# Substitutions in a nanobody against a HypC-family chaperone

A lone histidine sits in the strands of this site, near a helical face that mixes aliphatic and acidic side chains. The target is a bacterial hydrogenase formation chaperone of the HypC/HybG/HupF family. All structures and outcomes here are computed, and none comes from an experiment.

Target sequence: MCLAIPSKIVALKEGIATIDVHGVRRDVSILLLPEDVSVGDYVLVHAGFAIQKIDKEAGDDAMRLINEIIEMDELKE

Starting nanobody: QVQLVESGGGLVQPGGSLRLSCVDSRSVSGLFTTNWYRQAPGKERELVAALSTTGSTNYADSVKGRFTISRDNAKNTVYLQMRDLKPEDTAVYYCNLGLEDLPGRGPWGQGTQVTVSS

Computed backbone of the complex, before any changes:
């Protein structure tokens, strides 16, 4: 996965976060993050790694925008 | 609501320079690909430059070597530096946020007019 995309952490275990984007979940490494994260936090994911923690307000706005983009694409069929 | 505002357009002579700015009202543009498009009268909107979240850039062949896209994180602004402008660069320029796999799908600005004429 080469896409850099904002994602929500829904689970954490031993350096691995389960992230959610529009209902799709996958596991990524948090070993590159310079700070601690918790369930409910937002992260920017690239190449199987969380590379940046996103503050809550920016994360909420980003997820809303991502959902809008995906929903518009689904409607274009 | 994420809103984008372009500025910096104007009238310039051939060979001149302009720097366009795109400001994001919610400070989220660094989390998305930022694109500059342009639309000349009677033509389709075309991609001019893109800046990915990881800093990678992509340019239309017609502007390579003359245009530079960059981001100032402190000002939450993406720039399009245009040099050696030509009459065929005349268009309304739009900034747009998107995902790398779905360019052009996110919010658009209102546009800023660039006119290159002697």
């Amino acid at each position: 996965m080469c896409l850099a995309i904002p994602s929500k952490i829904v689970a954490l275990k031993e350096g691995i976060a389960t992230i959610d984007v529009h209902g799709v979940r996958r596991d990524v490494s948090i070993l590159l993050l310079p700070e601690d994260v918790s369930v409910g936090d937002y992260v920017l994911v690239h190449a199987g790694f969380a590379i940046q923690k996103i503050d809550k307000e920016a994360g909420d706005d980003a997820m809303r925008l991502i959902n809008e983009i995906i929903e518009m694409d689904e409607l274009k069929e | 609501q994420v809103q984008l505002v372009e500025s910096g357009g104007g009238l310039v002579q051939p060979g001149g320079s302009l720097r366009l700015s795109c400001v994001d009202s919610r400070s989220v543009s660094g989390l998305f690909t930022t694109n500059w498009y342009r639309q000349a009268p009677g033509k389709e909107r075309e991609l001019v430059a893109a800046l990915s979240t990881t800093g990678s850039t992509n340019y239309a062949d017609s502007v390579k070597g003359r245009f530079t896209i960059s981001r100032d994180n402190a000002k939450n602004t993406v720039y399009l530096q245009m040099r050696d402008l030509k009459p065929e660069d005349t268009a309304v320029y739009y900034c747009n946020l998107g995902l790398e796999d779905l360019p052009g799908r996110g919010p658009w600005g209102q546009g800023t007019q660039v006119t290159v004429s002697s």

Numbering runs sequentially along each chain and follows no antibody scheme. Target residues are labelled as such, and all others belong to the nanobody. Each step modifies the incumbent, the best design so far, and is compared with it.

## Step 1: L31W + T54H

L31 in CDR1 rests against target I54, and T54 in CDR2 against target H46. With both substituted, the design ranks worse and is set aside. No reliable binding pose emerges. The larger rings may crowd their partners, though either could be responsible.

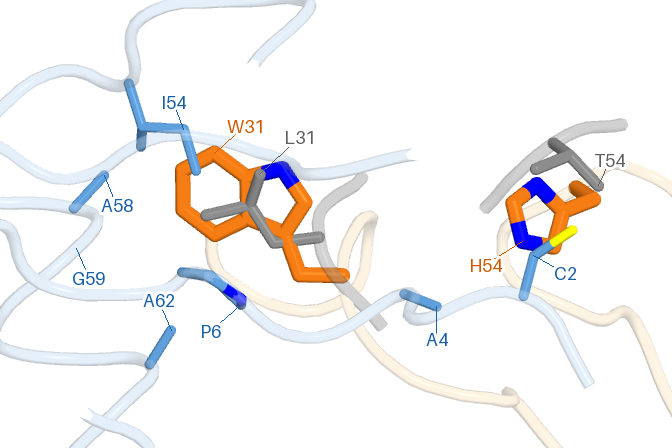
L31W + T54H near target A4, P6, I54 and A58, with old side chains gray, new ones orange and target residues blue. Each close-up shows one of several predicted models, with close polar atoms joined by dashes; the text follows the consensus of the predictions, so the two can differ.

## Step 2: R105L

R105 in CDR3 lies against target I69 and K76 and forms a salt bridge with target D73, although K76 shares its positive charge. Predicted binding is far weaker, so arginine stays. The variant cannot be placed with confidence, which suggests that this design depends on the salt bridge.

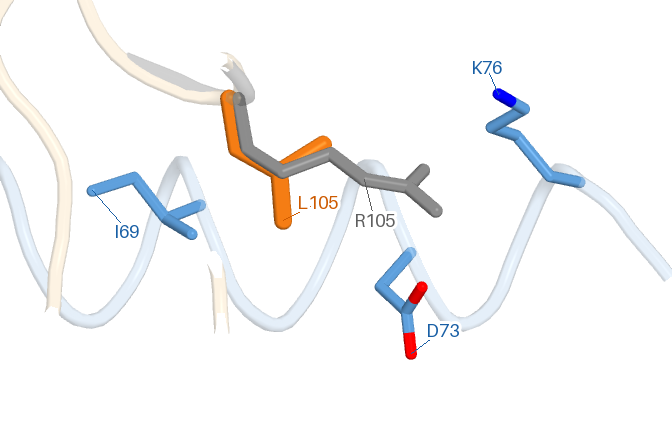
R105L beside target I69, D73 and K76.

## Step 3: L31H + F32L + L99P + G106A

In CDR1, L31 touches target I54 and F32 covers target A62, L65 and I66. In CDR3, L99 meets target I5 and I69, while G106 grazes target I69. The variant ranks far worse and is dropped. Its pose is uncertain, plausibly because several hydrophobic contacts are disturbed together.

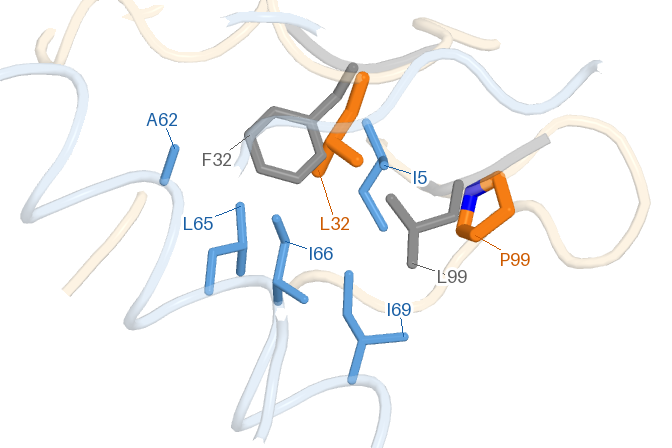
F32L + L99P with target I5, A62, L65, I66 and I69.

## Step 4: T53P

T53 in CDR2 only brushes target A4 and L44. Predicted affinity rises sharply, and this becomes the incumbent. P53 now sits firmly against both residues. Its compact nonpolar ring probably suits this patch and may also steady the loop.

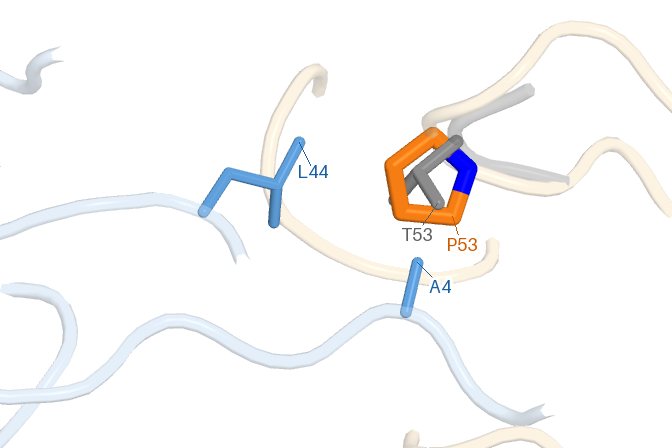
T53P beside target A4 and L44.

## Step 5: T54V + R105L

T54 contacts target H46, and R105 holds its salt bridge with target D73. The modelled interaction gets stronger, and both substitutions are kept.

V54, with a methyl in place of threonine's hydroxyl, still meets target H46. L105 lies against target I69 and D73, and V28 regains contact with target A58. Compare step 2, where R105L alone is very costly. Better packing from P53 and V54 may make the salt bridge dispensable, but neither new substitution can be credited separately.

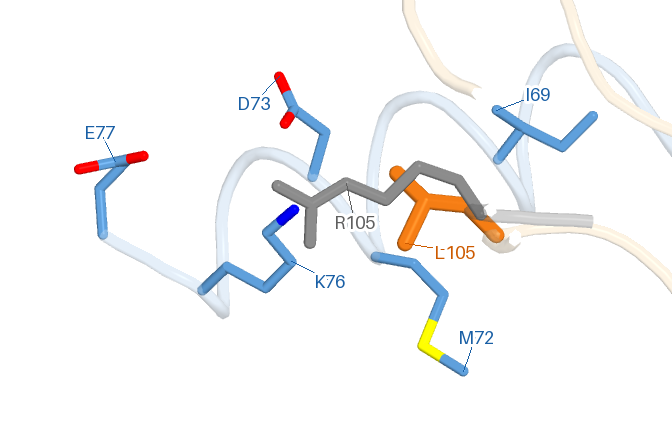
R105L among target I69, M72, D73 and K76.

## Step 6: R26Y + P53L + L97N + G106T

R26 in CDR1 forms salt bridges with target E57 and D61, and P53 touches target A4. In CDR3, L97 skims target L65 and I69, and G106 skims target I69. Predicted affinity falls steeply, leaving the incumbent in place. No dependable pose is found. Losing the charge pairing or the proline could each contribute.

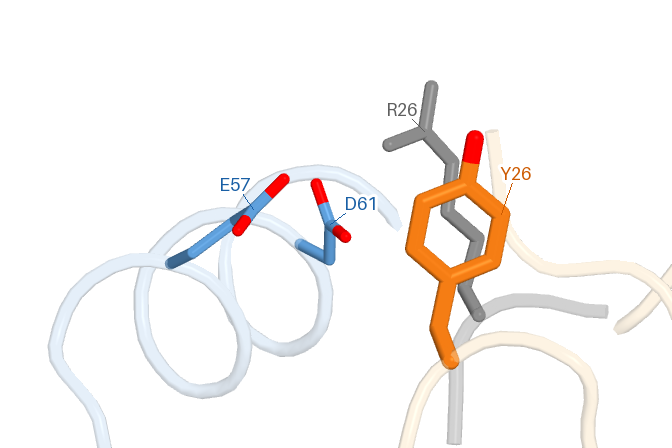
R26Y facing target E57 and D61.

## Step 7: P53Q

This step changes only the proline resting on target A4. The design ranks far worse, so P53 remains. With no trustworthy pose, the reason is an inference: a flexible polar side chain probably cannot replace a rigid ring on this nonpolar patch.

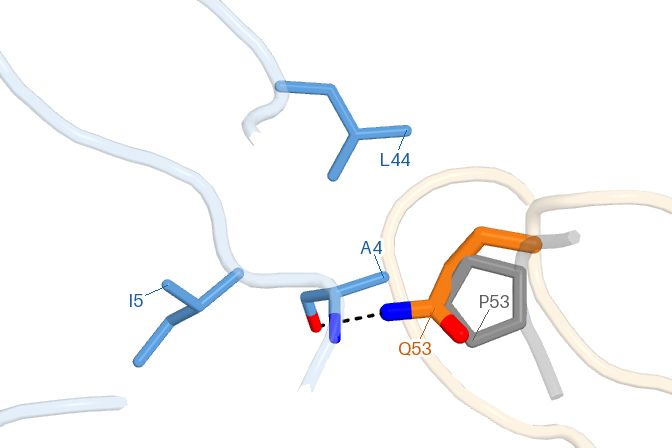
P53Q near target A4, I5 and L44.

## Step 8: V28I

V28 in CDR1 sits against target A58. Predicted binding is stronger, and the substitution carries forward. I28 keeps that contact and also reaches target D61, so its extra carbon probably fills space along the helix.

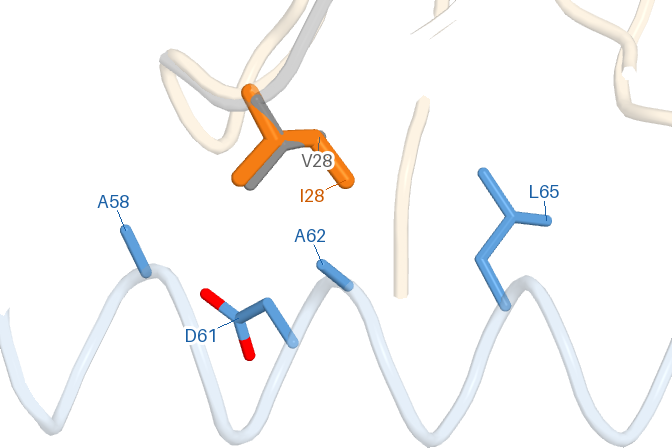
V28I alongside target A58, D61, A62 and L65.

## Step 9: G30S

G30 in CDR1 makes no lasting contact with the target. The ranking is about the same, and the incumbent stands. Serine makes no steady contact either, which likely explains the indifference.

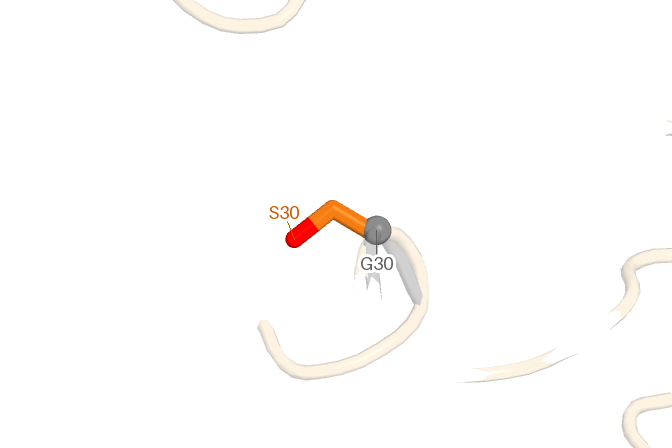
G30S, with no target residue close enough to draw.

## Step 10: S29I

The neighboring S29 also has no regular partner on the target. Predicted affinity hardly moves, and the substitution is not adopted here. I29 stays clear of the target, so its hydrophobic surface presumably goes unused.

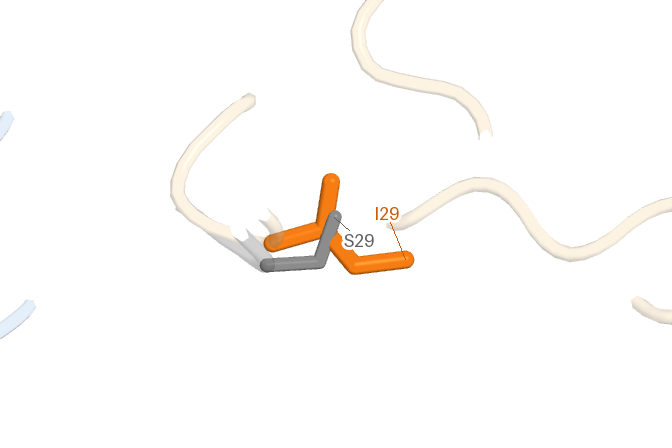
S29I, with no target residue near enough to show.

## Step 11: G106Q

G106 lies at the edge of target I69. The modelled interaction gets much weaker, and glycine is retained. The pose is unresolved. CDR3 may need glycine's backbone freedom or small size, which would also fit steps 3 and 6.

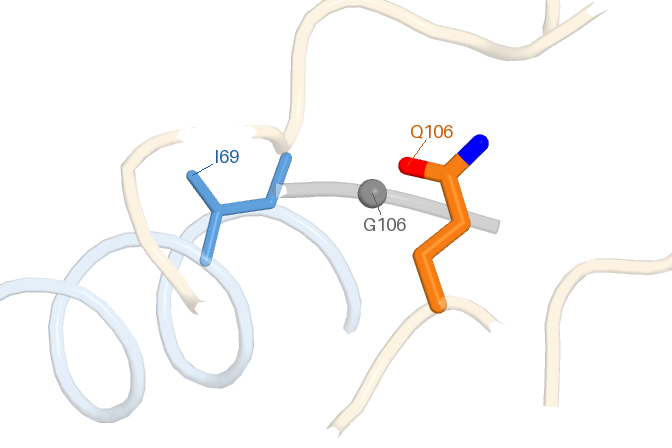
G106Q next to target I69.

## Step 12: F32S + P53I + V54I + D101R

F32 spans target A62, L65, I66 and I69. P53 touches target A4, V54 touches target H46, and D101 in CDR3 grazes target L3. This combination ranks far worse and is discarded. No convincing pose forms. Removing the aromatic ring and the proline are both plausible causes, but their effects cannot be separated from the rest.

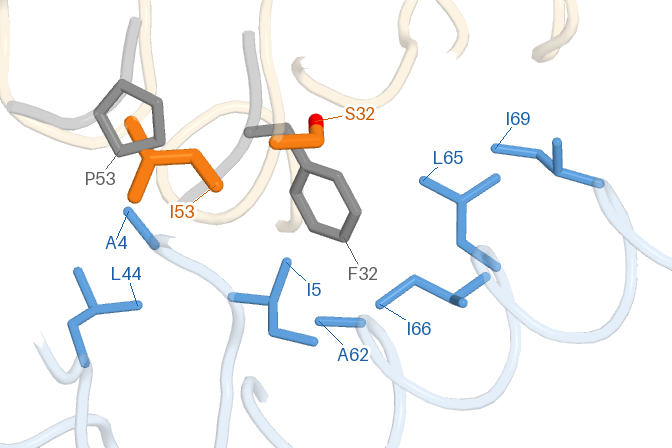
F32S + P53I with target A4, L44, A62, L65, I66 and I69.

## Step 13: S29I + G30S + S52T + L102K

S29, G30 and the CDR2 residue S52 have no steady target contacts, while L102 in CDR3 lies on target I69 and D73. Predicted affinity rises, and all four enter the incumbent.

K102 keeps leucine's contacts and adds a salt bridge with target D73, left unpaired since step 5. The other three still make no steady contact. Lysine is the likeliest contributor, since S29I and G30S are each neutral alone, but no variant isolates it.

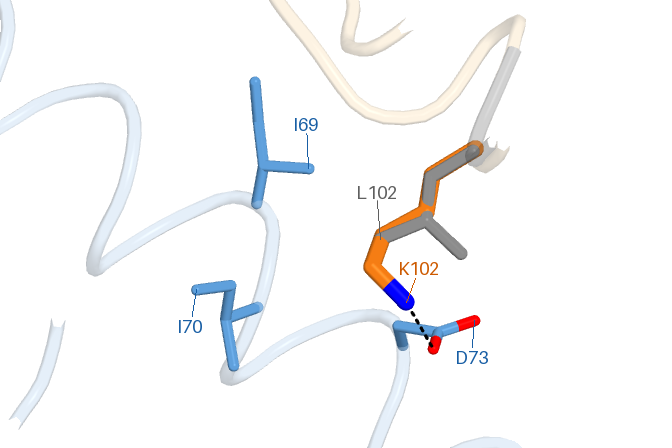
L102K beside target I69, I70 and D73.

## Step 14: F32V + L105I

F32 covers target A62, L65 and I66, and L105 meets target I69 and D73. Predicted binding is weaker, so neither substitution is kept.

V32 reaches only target L65. I105 adds target M72 to its contacts, and L97 now rests on target L65. These gains apparently fail to make up for the broad coverage of the phenyl ring.

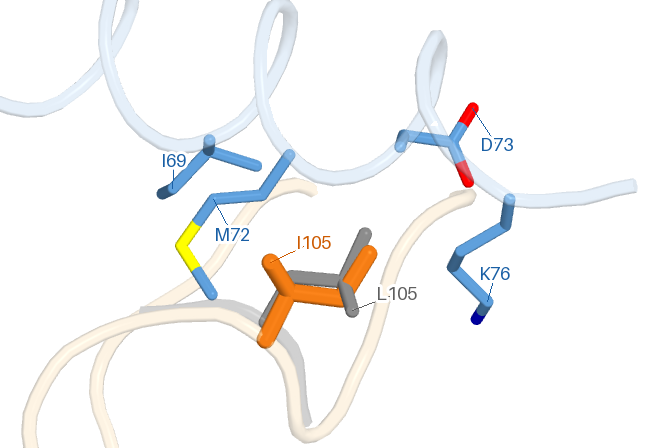
L105I among target I69, M72, D73 and K76.

## Step 15: V54A + K102Y

V54 touches target H46, while K102 lies on target I69 and pairs with target D73. The modelled interaction gets far weaker, and the incumbent holds.

A54 still touches target H46. Y102 contacts target I69, I70 and D73 but forms no salt bridge, and L105 loses target I69. The missing charge pair probably matters, although the smaller alanine may also cost packing.

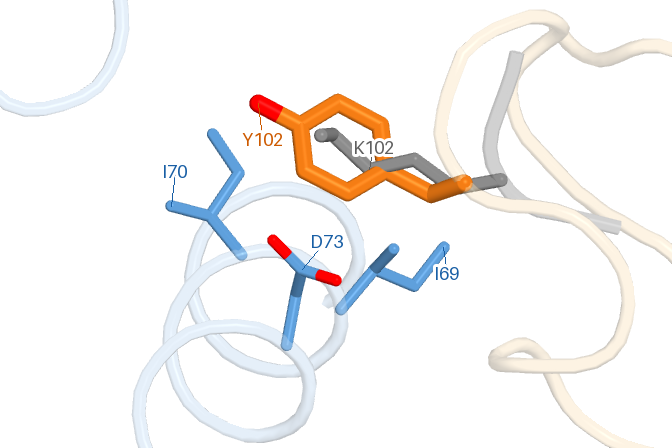
K102Y against target I69, I70 and D73.

## Step 16: V54E + L97P + D101G + G106S

V54 meets target H46, D101 rests on target L3, G106 brushes target I69, and L97 has no steady contact. The variant ranks far worse and is not retained. Its placement is uncertain. A charge at position 54 and altered backbone preferences in CDR3 are both possible causes.

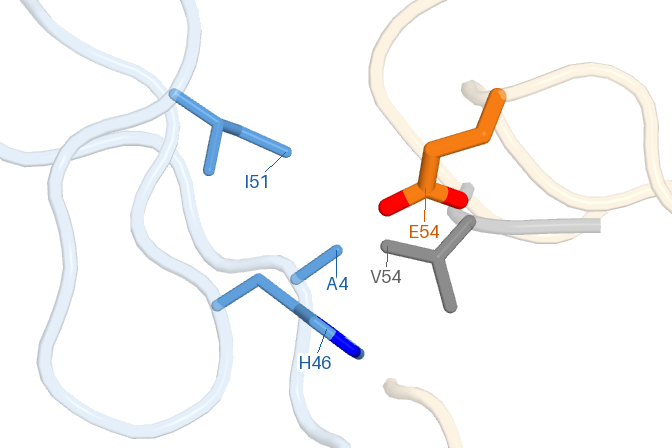
V54E near target A4, H46 and I51.

## The final design and the site's preferences

The best design is the incumbent from step 13, carrying V28I + S29I + G30S + S52T + T53P + T54V + L102K + R105L. It ranks far better than the start, and its interface is predicted with confidence.

Final nanobody: QVQLVESGGGLVQPGGSLRLSCVDSRSIISLFTTNWYRQAPGKERELVAALTPVGSTNYADSVKGRFTISRDNAKNTVYLQMRDLKPEDTAVYYCNLGLEDKPGLGPWGQGTQVTVSS

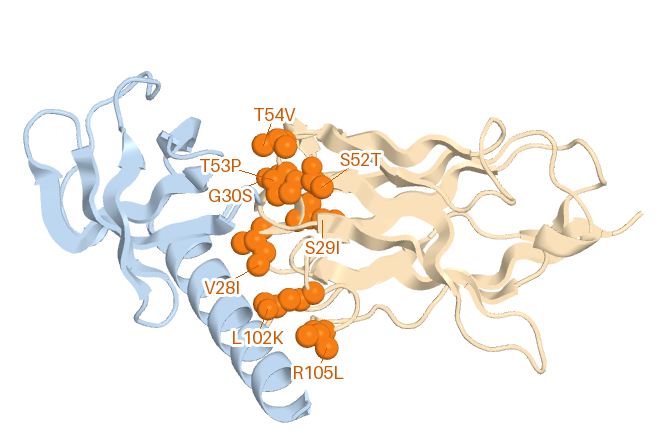
The final complex, with the target pale blue, the nanobody pale orange and side chains that differ from the start as orange spheres.

The predictions favor a hydrophobic center with positive charges at its edges. Along the target helix, they favor I28 against target A58 and D61, the aromatic F32 over target A62, L65 and I66, and L99 and L105 on target I69. L31 on target I54, D101 on target L3 and P107 on target L65 complete the packing. R26 pairs with target D61, and K102 with target D73.

Beside the target's strands, compact nonpolar residues are favored: P53 on target A4 and L44, and V54 on target H46. Single substitutions support P53, I28 and G106 most directly, while positions 29 and 30 appear tolerant.

The predictions argue against replacing P53, adding a side chain at G106 and, on evidence from combined substitutions, shrinking F32. They also counsel caution in removing a positive partner for target D73, a loss tolerated here only alongside P53 and V54.